# Antibody Fv against microsporidian peptidyl-tRNA hydrolase

The target is peptidyl-tRNA hydrolase from Microsporidia, and the binder is an antibody Fv with a heavy and a light chain. Residues are numbered sequentially along each chain.

Target sequence: MAFVQYILLRDDLNFSRGALVAQACHSSVCSIEKYRGHPDTIEYLRDLKSMAKIVLKIGEKDVKETESYLVAKGIDHTVWIESPENIPTCISLRPYSRDQIPEVVEYFRRFRLFA

Starting design: VH: DVQLQESGPSLVKPSQTLSLTCSVTGDSISNRYWSWIRKFPGNRLEYMGYVSDYGSTDYNPSLKSRISITRDTSKNQYYLDLNSVTTEDTATYYCANIKKDYWGQGTLVTVSA VL: DIVLTQSPATLSVTPGNSVSLSCRASQSILSSLHWYQQKSHESPRLLIKFAKILESGIPSRFSGSGSGTDFTLSINSVETEDFGMYFCQQNHKLPLTFGGGTKLEIK

Structure prediction before any mutation:
């Protein structure tokens, strides 16, 4: 199975490019560590040269709705809250195969790739 | 072992606010979502909503603006406030983490004049 | 809201016999249907998740089937500890909703 980590990164913050990249890194690492015992995470990390990620844009208005959706569906995720601003900057999933979560993959099509 | 325990009054008068506390032991409430669910006489279950450890909430629209779920991470507790209660709010109230299948034992709250 | 209709409301069975409990959704919920057991004076306990997946620690005599709108919980060779209430619950759309329950009782 090909595992991927979905990352939803705020594109509407007044952050430098480096600060935004750091948010995605924080969230990604936190999600991996939180779910490090999960078989899918273990398999994803088996080949460190093939750690696929999909980074999508998310705006402030969609963060709460997306969080609620993921909670309802029981999808393993982390919401990164940046200090000292105390705001959500990034949502990241643990590694999933897209075939295991087709409804979530469809839901995420509402977000564009982070370009 | 994780334990959830509801506490609060067992009798509330109509038009008042129903306030309950969920105390969590054996795990931190940080990094998790915490819910309230109630069971009416006649065994009907209703999901009321959740709160995250940083204060994000989602509420059942059936409760509209009557419901507030809050938390205090320093006390490892989260709370339910239900305003303007009527006798139709008489139920057993459970605190729960649905994803982990953690449930409190439930507390009966009767709304009666 | 997605309405879950459980039938029958009460099911009487002699221990050792097999039973099936029905849950019907008001719209397709794909496989986002979960089964809970609640015995008297106890909290609900998850039995089956995503229509068919047995929760860890639940006896193999429990099984689930269905997708879309029609779902079934089956108990093969009912044991005395199985009597109580059974609820289905959906997480396809918010708010999360529960069925009205089926009471499993001794015949």
């Amino acid at each position: 199975m090909a595992f991927v980590q979905y990352i939803l990164l705020r594109d509407d913050l007044n952050f430098s490019r480096g600060a935004l990249v750091a948010q995605a890194c924080h969230s990604s690492v936190c999600s991996i560590e939180k779910y490090r015992g999960h078989p899918d995470t273990i398999e994803y990390l088996r080949d460190l040269k093939s750690m696929a990620k999909i980074v999508l844009k998310i705006g402030e208005k969609d963060v709460k709705e997306t969080e609620s959706y993921l909670v309802a569906k029981g999808i393993d995720h982390t919401v990164w809250i940046e200090s000292p601003e105390n705001i959500p900057t990034c949502i990241s999933l643990r590694p999933y195969s897209r075939d295991q979560i087709p409804e979530v993959v469809e839901y995420f099509r509402r977000f564009r790739l982070f370009a | 072992d994780v334990q959830l325990q509801e506490s609060g009054p067992s009798l509330v008068k109509p038009s008042q606010t129903l306030s309950l506390t969920c105390s969590v032991t054996g795990d931190s409430i940080s990094n998790r979502y915490w819910s309230w669910i109630r069971k009416f006489p006649g065994n009907r279950l209703e999901y009321m909503g959740y709160v995250s450890d940083y204060g994000s909430t989602d509420y059942n629209p059936s409760l509209k603006s009557r419901i507030s779920i809050t938390r205090d991470t320093s006390k490892n507790q989260y709370y339910l406030d239900l305003n303007s209660v009527t006798t139709e709010d008489t139920a057993t109230y459970y605190c729960a983490n649905i994803k982990k299948d953690y449930w409190g034992q439930g507390t009966l709250v009767t709304v009666s004049a | 809201d997605i309405v879950l209709t459980q039938s029958p409301a009460t099911l009487s069975v002699t221990p050792g016999n097999s039973v099936s409990l029905s849950c019907r959704a008001s719209q397709s919920i794909l496989s986002s249907l979960h089964w809970y057991q609640q015995k008297s004076h106890e909290s609900p306990r998850l039995l089956i998740k995503f229509a068919k997946i047995l929760e860890s620690g639940i006896p193999s005599r429990f099984s689930g089937s269905g997708s879309g709108t029609d779902f079934t919980l089956s108990i093969n060779s009912v044991e005395t500890e199985d009597f109580g209430m059974y609820f289905c619950q959906q997480n396809h759309k918010l708010p999360l909703t529960f069925g009205g329950g089926t009471k499993l009782e001794i015949k």

Every structure here, and every gain, loss or null result, is a computed estimate and not a laboratory measurement.

## Heavy S30T/K100L with light L30D/H92E

This design makes four edits to the starting Fv. Heavy S30 (CDR-H1) and heavy K100 (CDR-H3) have no steady contact with the target. Light L30 (CDR-L1) only brushes target E103. Light H92 (CDR-L3) H-bonds to target K73 through both its backbone and its side chain.

The predicted effect of the four edits together on binding is favorable, and all four carry forward as the current lead.

Light E92 now forms a salt bridge with K73, and the unedited heavy D53 forms one with target K34. Heavy T30 grazes K34, while heavy L100 and light D30 make no steady contact. Acidic side chains facing lysines probably help, but the edits arrive together and none can be credited alone.

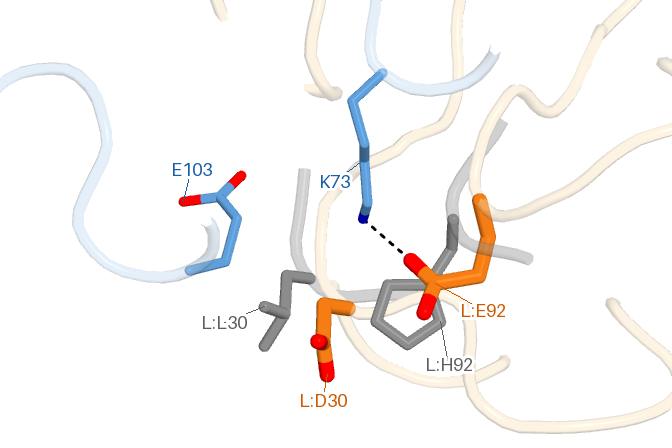
Close-up of light H92E and L30D with target K73 and E103; the old side chains are gray, the new ones orange and the target's residues blue. Dashes in these pictures mark polar contacts in a single prediction; the description keeps to bonds found in a majority of the models.

## Heavy S52F

Heavy S52 sits in CDR-H2, where its small side chain lightly touches target E67. The edit puts a large aromatic ring there.

If the heavy chain takes on S52F, its engagement with the target will likely be severely impaired. The edit is dropped and the current lead stays.

The model does not settle on a trustworthy placement for this variant, so there are no new contacts to read. Phenylalanine is much bulkier than serine, and crowding is a plausible cause, though an unconfirmed one.

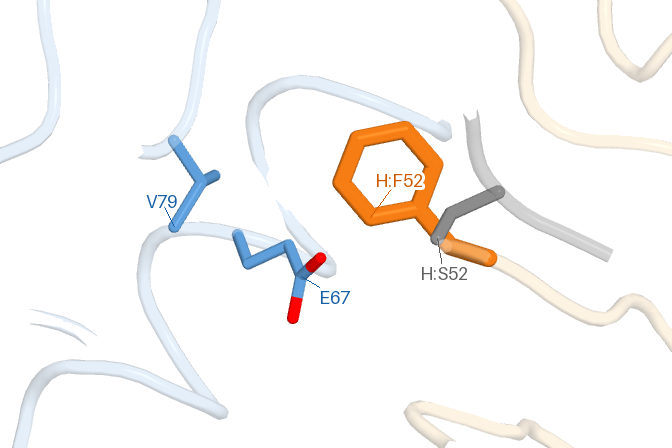
Close-up of heavy S52F with target E67 and V79.

## Heavy I98V

Heavy I98, in CDR-H3, rests against target V71, a greasy contact on a helix. The edit trims the side chain by one carbon and keeps it hydrophobic and branched.

I98V: a better binder, by prediction. It joins the current lead.

Heavy V98 still packs against V71, so the list of contacts does not explain the gain. Perhaps the slightly smaller side chain simply fits better beside V71.

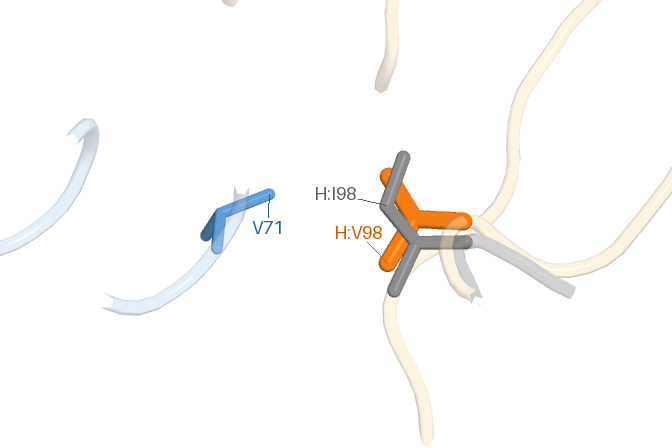
Close-up of heavy I98V with target V71.

## Heavy Y33S with light L94F

Heavy Y33 (CDR-H1) is a busy residue: it H-bonds to target E67 and H77 and packs against E67, V71 and H77. Light L94 (CDR-L3) packs against target S68 and A72. One edit shrinks the tyrosine to serine, and the other enlarges the leucine to phenylalanine.

My guess is that Y33S/L94F weakens binding, and by a wide margin. Neither edit is kept.

Heavy S33 is left with a faint touch on V71, and light F94 keeps S68 but loses A72. Heavy Y54 picks up contact with H77 and heavy Y50 an H-bond to S68, yet these don't compensate. Losing the tyrosine's ring and hydroxyl is the likelier cause, but the pair does not separate the two effects.

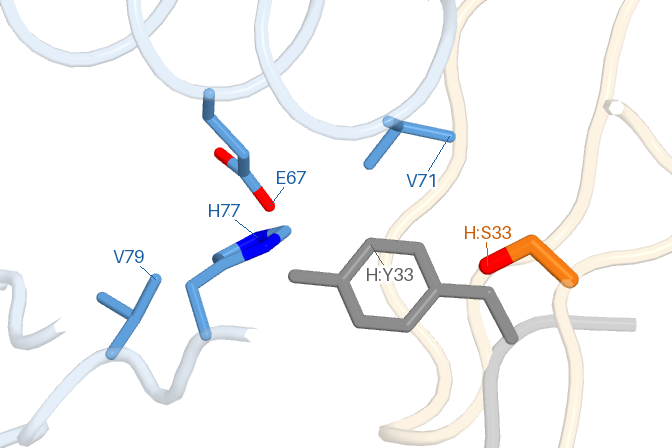
Close-up of heavy Y33S with target E67, V71, H77 and V79.

## Heavy S56G with light N91G

Heavy S56 (CDR-H2) H-bonds to target K64 in the current lead. Light N91 (CDR-L3) packs against target A72 and H-bonds to its backbone through its side chain. Both edits remove the side chain entirely.

It is the S56G/N91G variant whose binding to the target is assessed here, and its computed binding is stronger than that of the current lead. Both edits carry forward.

Heavy G56 makes no steady contact. Light G91 now pairs backbone to backbone with K73, and light L96 packs against A72. Glycine may let the light chain sit closer to this stretch of the target, though the two edits are not tested separately.

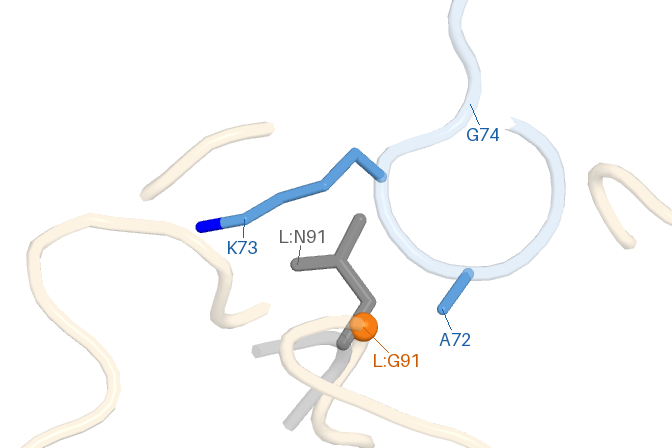
Close-up of light N91G with target A72, K73 and G74.

## Light L96F

Light L96, at the end of CDR-L3, packs against target A72. The edit swaps one hydrophobic side chain for a larger, aromatic one.

The predicted effect of L96F on binding is neutral. With no gain to justify it, the edit is not adopted.

Light F96 still packs against A72, but light G91 loses its backbone H-bond with K73, light L94 loses A72, and light D30 loses its packing on E103. The preserved hydrophobic contact may offset those losses.

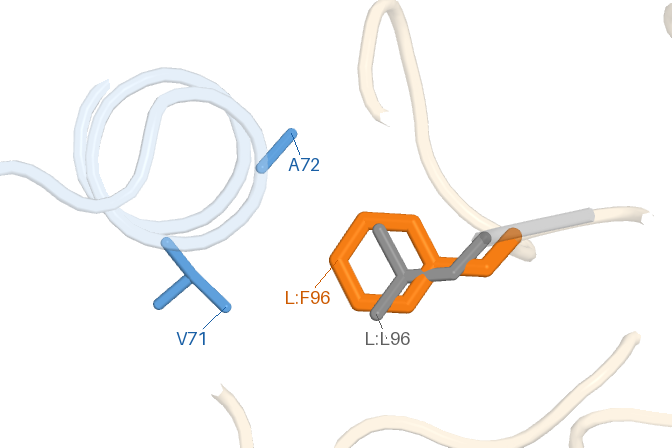
Close-up of light L96F with target V71 and A72.

## Heavy R32N/D53S with light D30L/G91N

Heavy R32 (CDR-H1) has no steady target contact, while heavy D53 (CDR-H2) holds a salt bridge with target K34. Light D30 packs against target E103 despite their like charges, and light G91 shares its backbone H-bond with K73. The two light-chain edits restore the starting residues.

If the binder takes on these four edits, its engagement with the target will likely be strongly impaired. The current lead stands.

Heavy S53 and heavy N32 merely graze K34. Light L30 still packs against E103, and light N91 returns to A72 and its backbone. The lost salt bridge to K34 is a reasonable suspect, but four edits at once leave the blame shared.

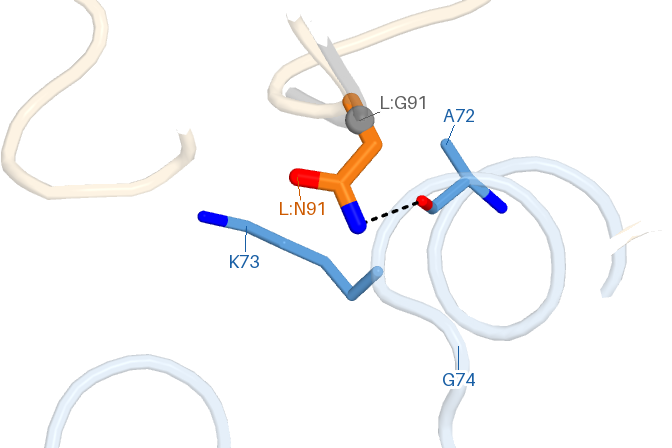
Close-up of light G91N with target A72, K73 and G74.

## Light L94E

Light L94 packs against target S68 and A72 from CDR-L3. This single edit replaces its hydrophobic side chain with a charged one of similar length.

L94E: a far worse binder, as modelled. The leucine stays.

Light E94 keeps its contact with S68 but loses A72. Heavy D58 gains an H-bond to S68 and packing on K64, which is not enough to rescue the design. The likely reason is that a charged group is poorly suited to a spot where leucine packs against alanine.

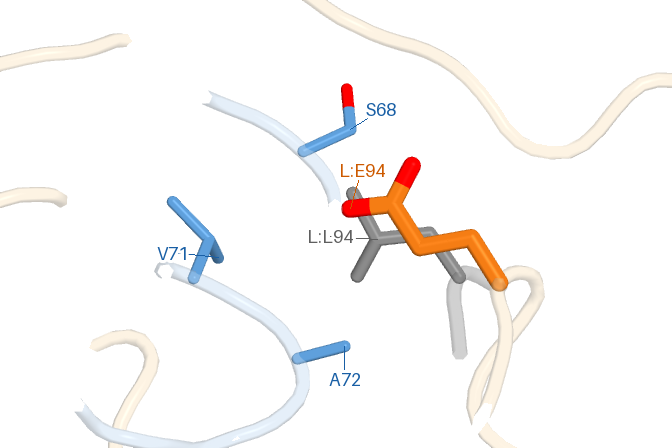
Close-up of light L94E with target S68, V71 and A72.

## Heavy K99Y

Heavy K99, in CDR-H3, packs against target G74 and forms a salt bridge with target D76. The edit gives up the positive charge for an aromatic ring with a hydroxyl.

My guess is that K99Y weakens binding, clearly though not drastically. The lysine is retained.

Heavy Y99 still packs against G74 and H-bonds to D76, so the location of the contacts hardly changes. What disappears is the opposite charge facing D76, which probably accounts for the loss.

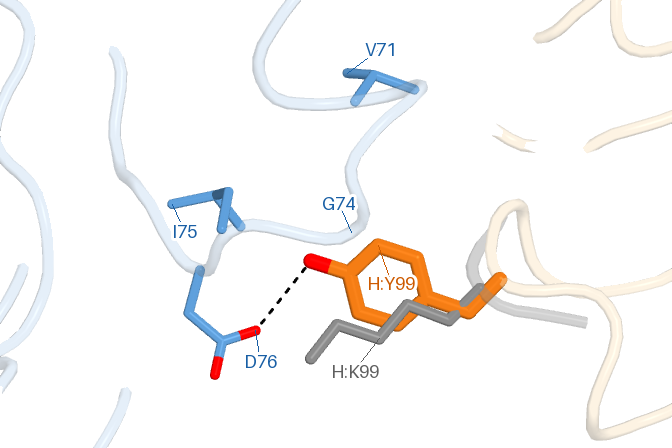
Close-up of heavy K99Y with target V71, G74, I75 and D76.

## Light D30A/F50P/G91N/L94N

All four edits fall in the light chain. D30 packs against target E103 with a like charge nearby, F50 (CDR-L2) brushes target K73, G91 H-bonds to K73 backbone to backbone, and L94 packs against target S68 and A72.

It is this fourfold variant whose binding to the target is assessed here, and its predicted binding is far weaker than that of the current lead. None of the edits is kept.

Light A30 and light N94 leave only faint touches, P50 makes no steady contact, and N91 goes back to A72. Heavy D58 gains an H-bond to S68. Replacing the hydrophobic L94 with a polar residue likely contributes, but the set cannot be untangled.

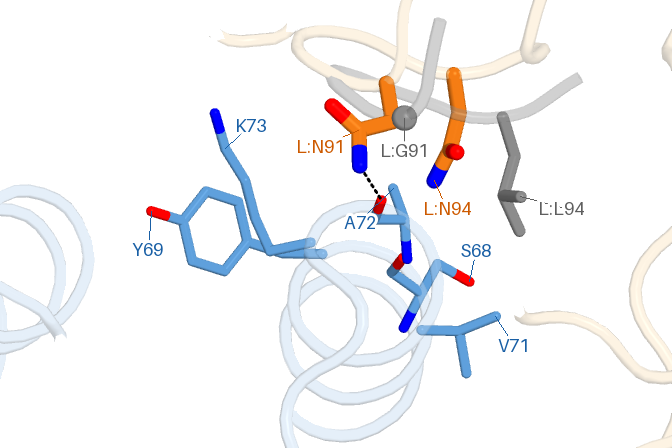
Close-up of light L94N and G91N with target S68, Y69, V71, A72 and K73.

## Light G91D/E92Q

These neighbors sit in CDR-L3. G91 offers its backbone to target K73, and E92 forms a salt bridge with the same lysine while lying near target E103, a like charge. One edit adds a negative charge, and the other removes one.

The predicted effect of G91D/E92Q on binding is strongly detrimental. The current lead is unchanged.

The variant has no reliable modelled placement, so its new contacts are unknown. Glutamine cannot keep the salt bridge to K73, which may be part of the problem, but G91D could matter as much.

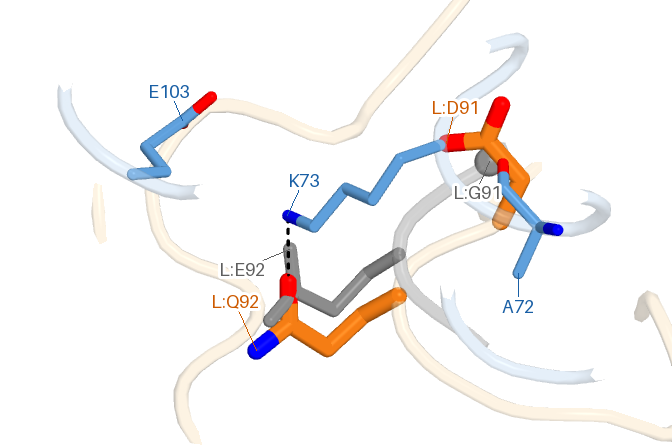
Close-up of light E92Q and G91D with target A72, K73 and E103.

## Heavy D58S

Heavy D58, in CDR-H2, touches target K64 and S68 only lightly in the current lead. The edit removes its charge and shortens the side chain.

If the heavy chain takes on D58S, its engagement with the target will likely be preserved. The design is no improvement, so aspartate stays.

Heavy S58 makes no steady contact. Little was resting on D58 in this pose, which probably explains why little is lost.

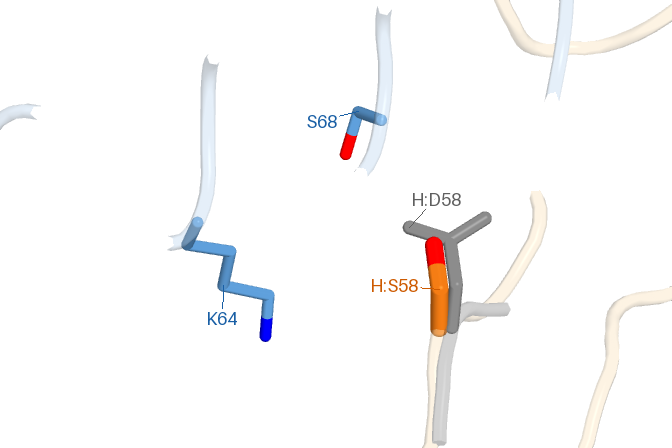
Close-up of heavy D58S with target K64 and S68.

## Heavy Y54N with light D30I

Heavy Y54 (CDR-H2) H-bonds to target E67 and packs against E67, V79 and I81. Light D30 (CDR-L1) packs against target E103 with like charges close together. One edit shortens a large aromatic side chain, and the other turns an acid into a hydrophobic residue.

Y54N/D30I: a better binder, by prediction. Both edits enter the current lead.

Heavy N54 H-bonds to the backbone of V79 and still packs against I81. Light I30 packs against E103 without the like charge. Nearby, heavy R32 now H-bonds to the backbone of K34 and packs against target Y35, and heavy N31 packs against K34. Relief of the repulsion at E103 is one plausible contribution, but the edits are not isolated.

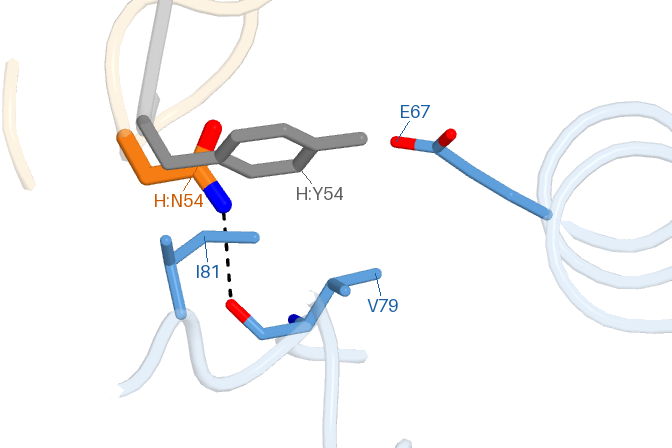
Close-up of heavy Y54N with target E67, V79 and I81.

## Heavy K99H with light G91E

Heavy K99 holds its salt bridge with target D76 and packs against G74. Light G91 keeps its backbone H-bond with target K73. The edits put a ring at the first position and a long acidic side chain at the second.

My guess is that K99H/G91E weakens binding by a large margin. Both original residues remain.

No dependable placement emerges for the variant, so the contacts cannot explain the result. Histidine is a less dependable positive charge than lysine, which may weaken the pairing with D76; the share due to G91E is unknown.

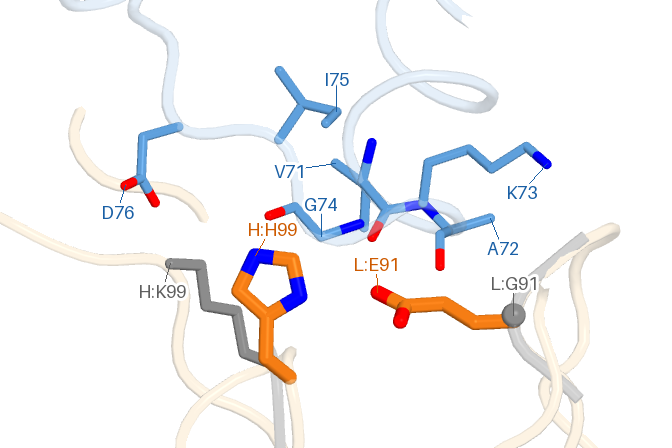
Close-up of heavy K99H and light G91E, laid onto the earlier design's pose, with target V71, A72, K73, G74, I75 and D76.

## Heavy Y50L

Heavy Y50, in CDR-H2, packs its aromatic ring against target V71. The edit keeps the position hydrophobic but removes the ring and its hydroxyl.

It is the Y50L variant whose binding to the target is assessed here, and its modelled binding is far weaker than that of the current lead. Tyrosine stays.

Heavy L50 scarcely reaches V71. Heavy R32 loses K34 and Y35, and heavy N54 loses its packing on I81, while light S31 and S32 gain H-bonds to E103. Leucine is probably too small to replace the tyrosine's contact.

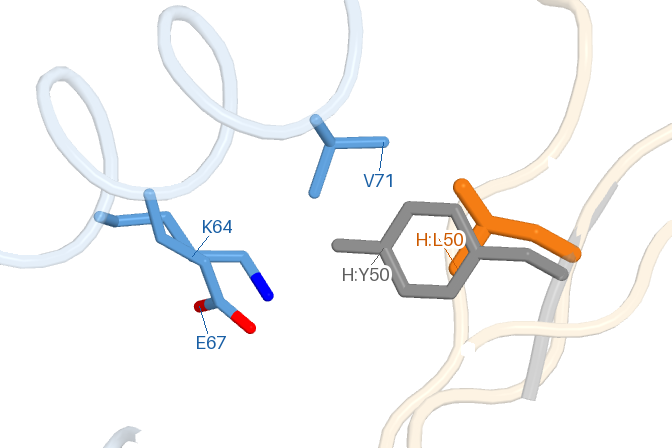
Close-up of heavy Y50L with target K64, E67 and V71.

## Heavy D53A

Heavy D53, in CDR-H2, forms a salt bridge with target K34. The edit cuts the side chain back to a methyl group and takes the charge with it.

The predicted effect of D53A on binding is strongly detrimental. Aspartate is retained.

Heavy A53 just grazes K34. Heavy R32 loses its contacts with K34 and Y35, and heavy D58 loses a salt bridge with K64; new light-chain H-bonds to E103 do not make up for this. The missing negative charge opposite K34 is the likely root.

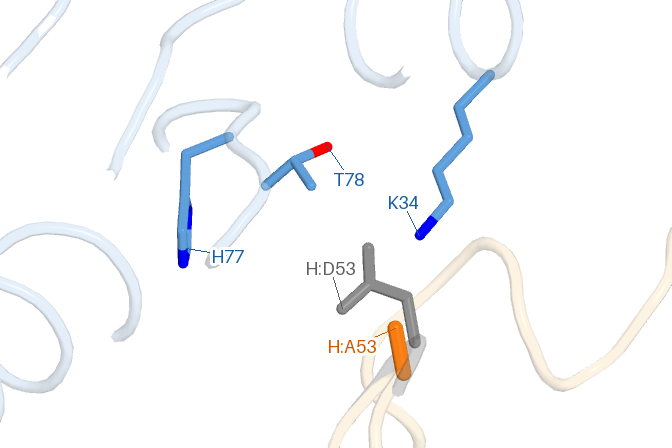
Close-up of heavy D53A with target K34, H77 and T78.

## The final design

The overall best is the lead that holds heavy S30T/Y54N/S56G/I98V/K100L with light L30I/N91G/H92E. It is predicted to bind far better than the starting design.

Final design: VH: DVQLQESGPSLVKPSQTLSLTCSVTGDSITNRYWSWIRKFPGNRLEYMGYVSDNGGTDYNPSLKSRISITRDTSKNQYYLDLNSVTTEDTATYYCANVKLDYWGQGTLVTVSA VL: DIVLTQSPATLSVTPGNSVSLSCRASQSIISSLHWYQQKSHESPRLLIKFAKILESGIPSRFSGSGSGTDFTLSINSVETEDFGMYFCQQGEKLPLTFGGGTKLEIK

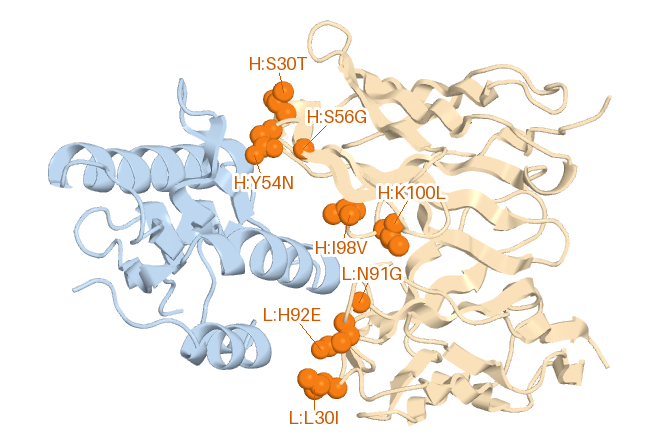
The whole final complex, with the target pale blue, the binder pale orange and the side chains that differ from the start shown as orange spheres.

## What this target wants from a binder

The predictions favor charges that answer the target's own. Heavy D53 opposite K34 has the clearest support, since removing it alone costs a great deal. Heavy K99 opposite D76 is next: tyrosine alone is worse even with an H-bond in place. Light E92 opposite K73 fits the same pattern, though it was only ever changed alongside other residues.

Around V71 and A72 the predictions favor hydrophobic and aromatic side chains of the right size. Heavy Y50 should stay tyrosine, light L94 should not become charged, and heavy 98 does better as valine than isoleucine. Light 96 tolerates leucine or phenylalanine. Heavy Y33, which reaches E67, V71 and H77, looks important, but its only test also changed light L94.

Some positions seem to want less. Light 91 appears to favor glycine, as every larger residue tried in its place came with a large loss, always in company with other edits. Heavy 52 should stay small. Heavy N54 and light I30 arrived together in a better design, so their separate worth is open. Heavy D58 looked dispensable when tested, but in the final model it forms a salt bridge with K64, so it deserves caution.

What to avoid, then, is losing a charge that faces K34 or D76, placing a charge where light L94 packs, and adding bulk at heavy 52 or, more tentatively, light 91.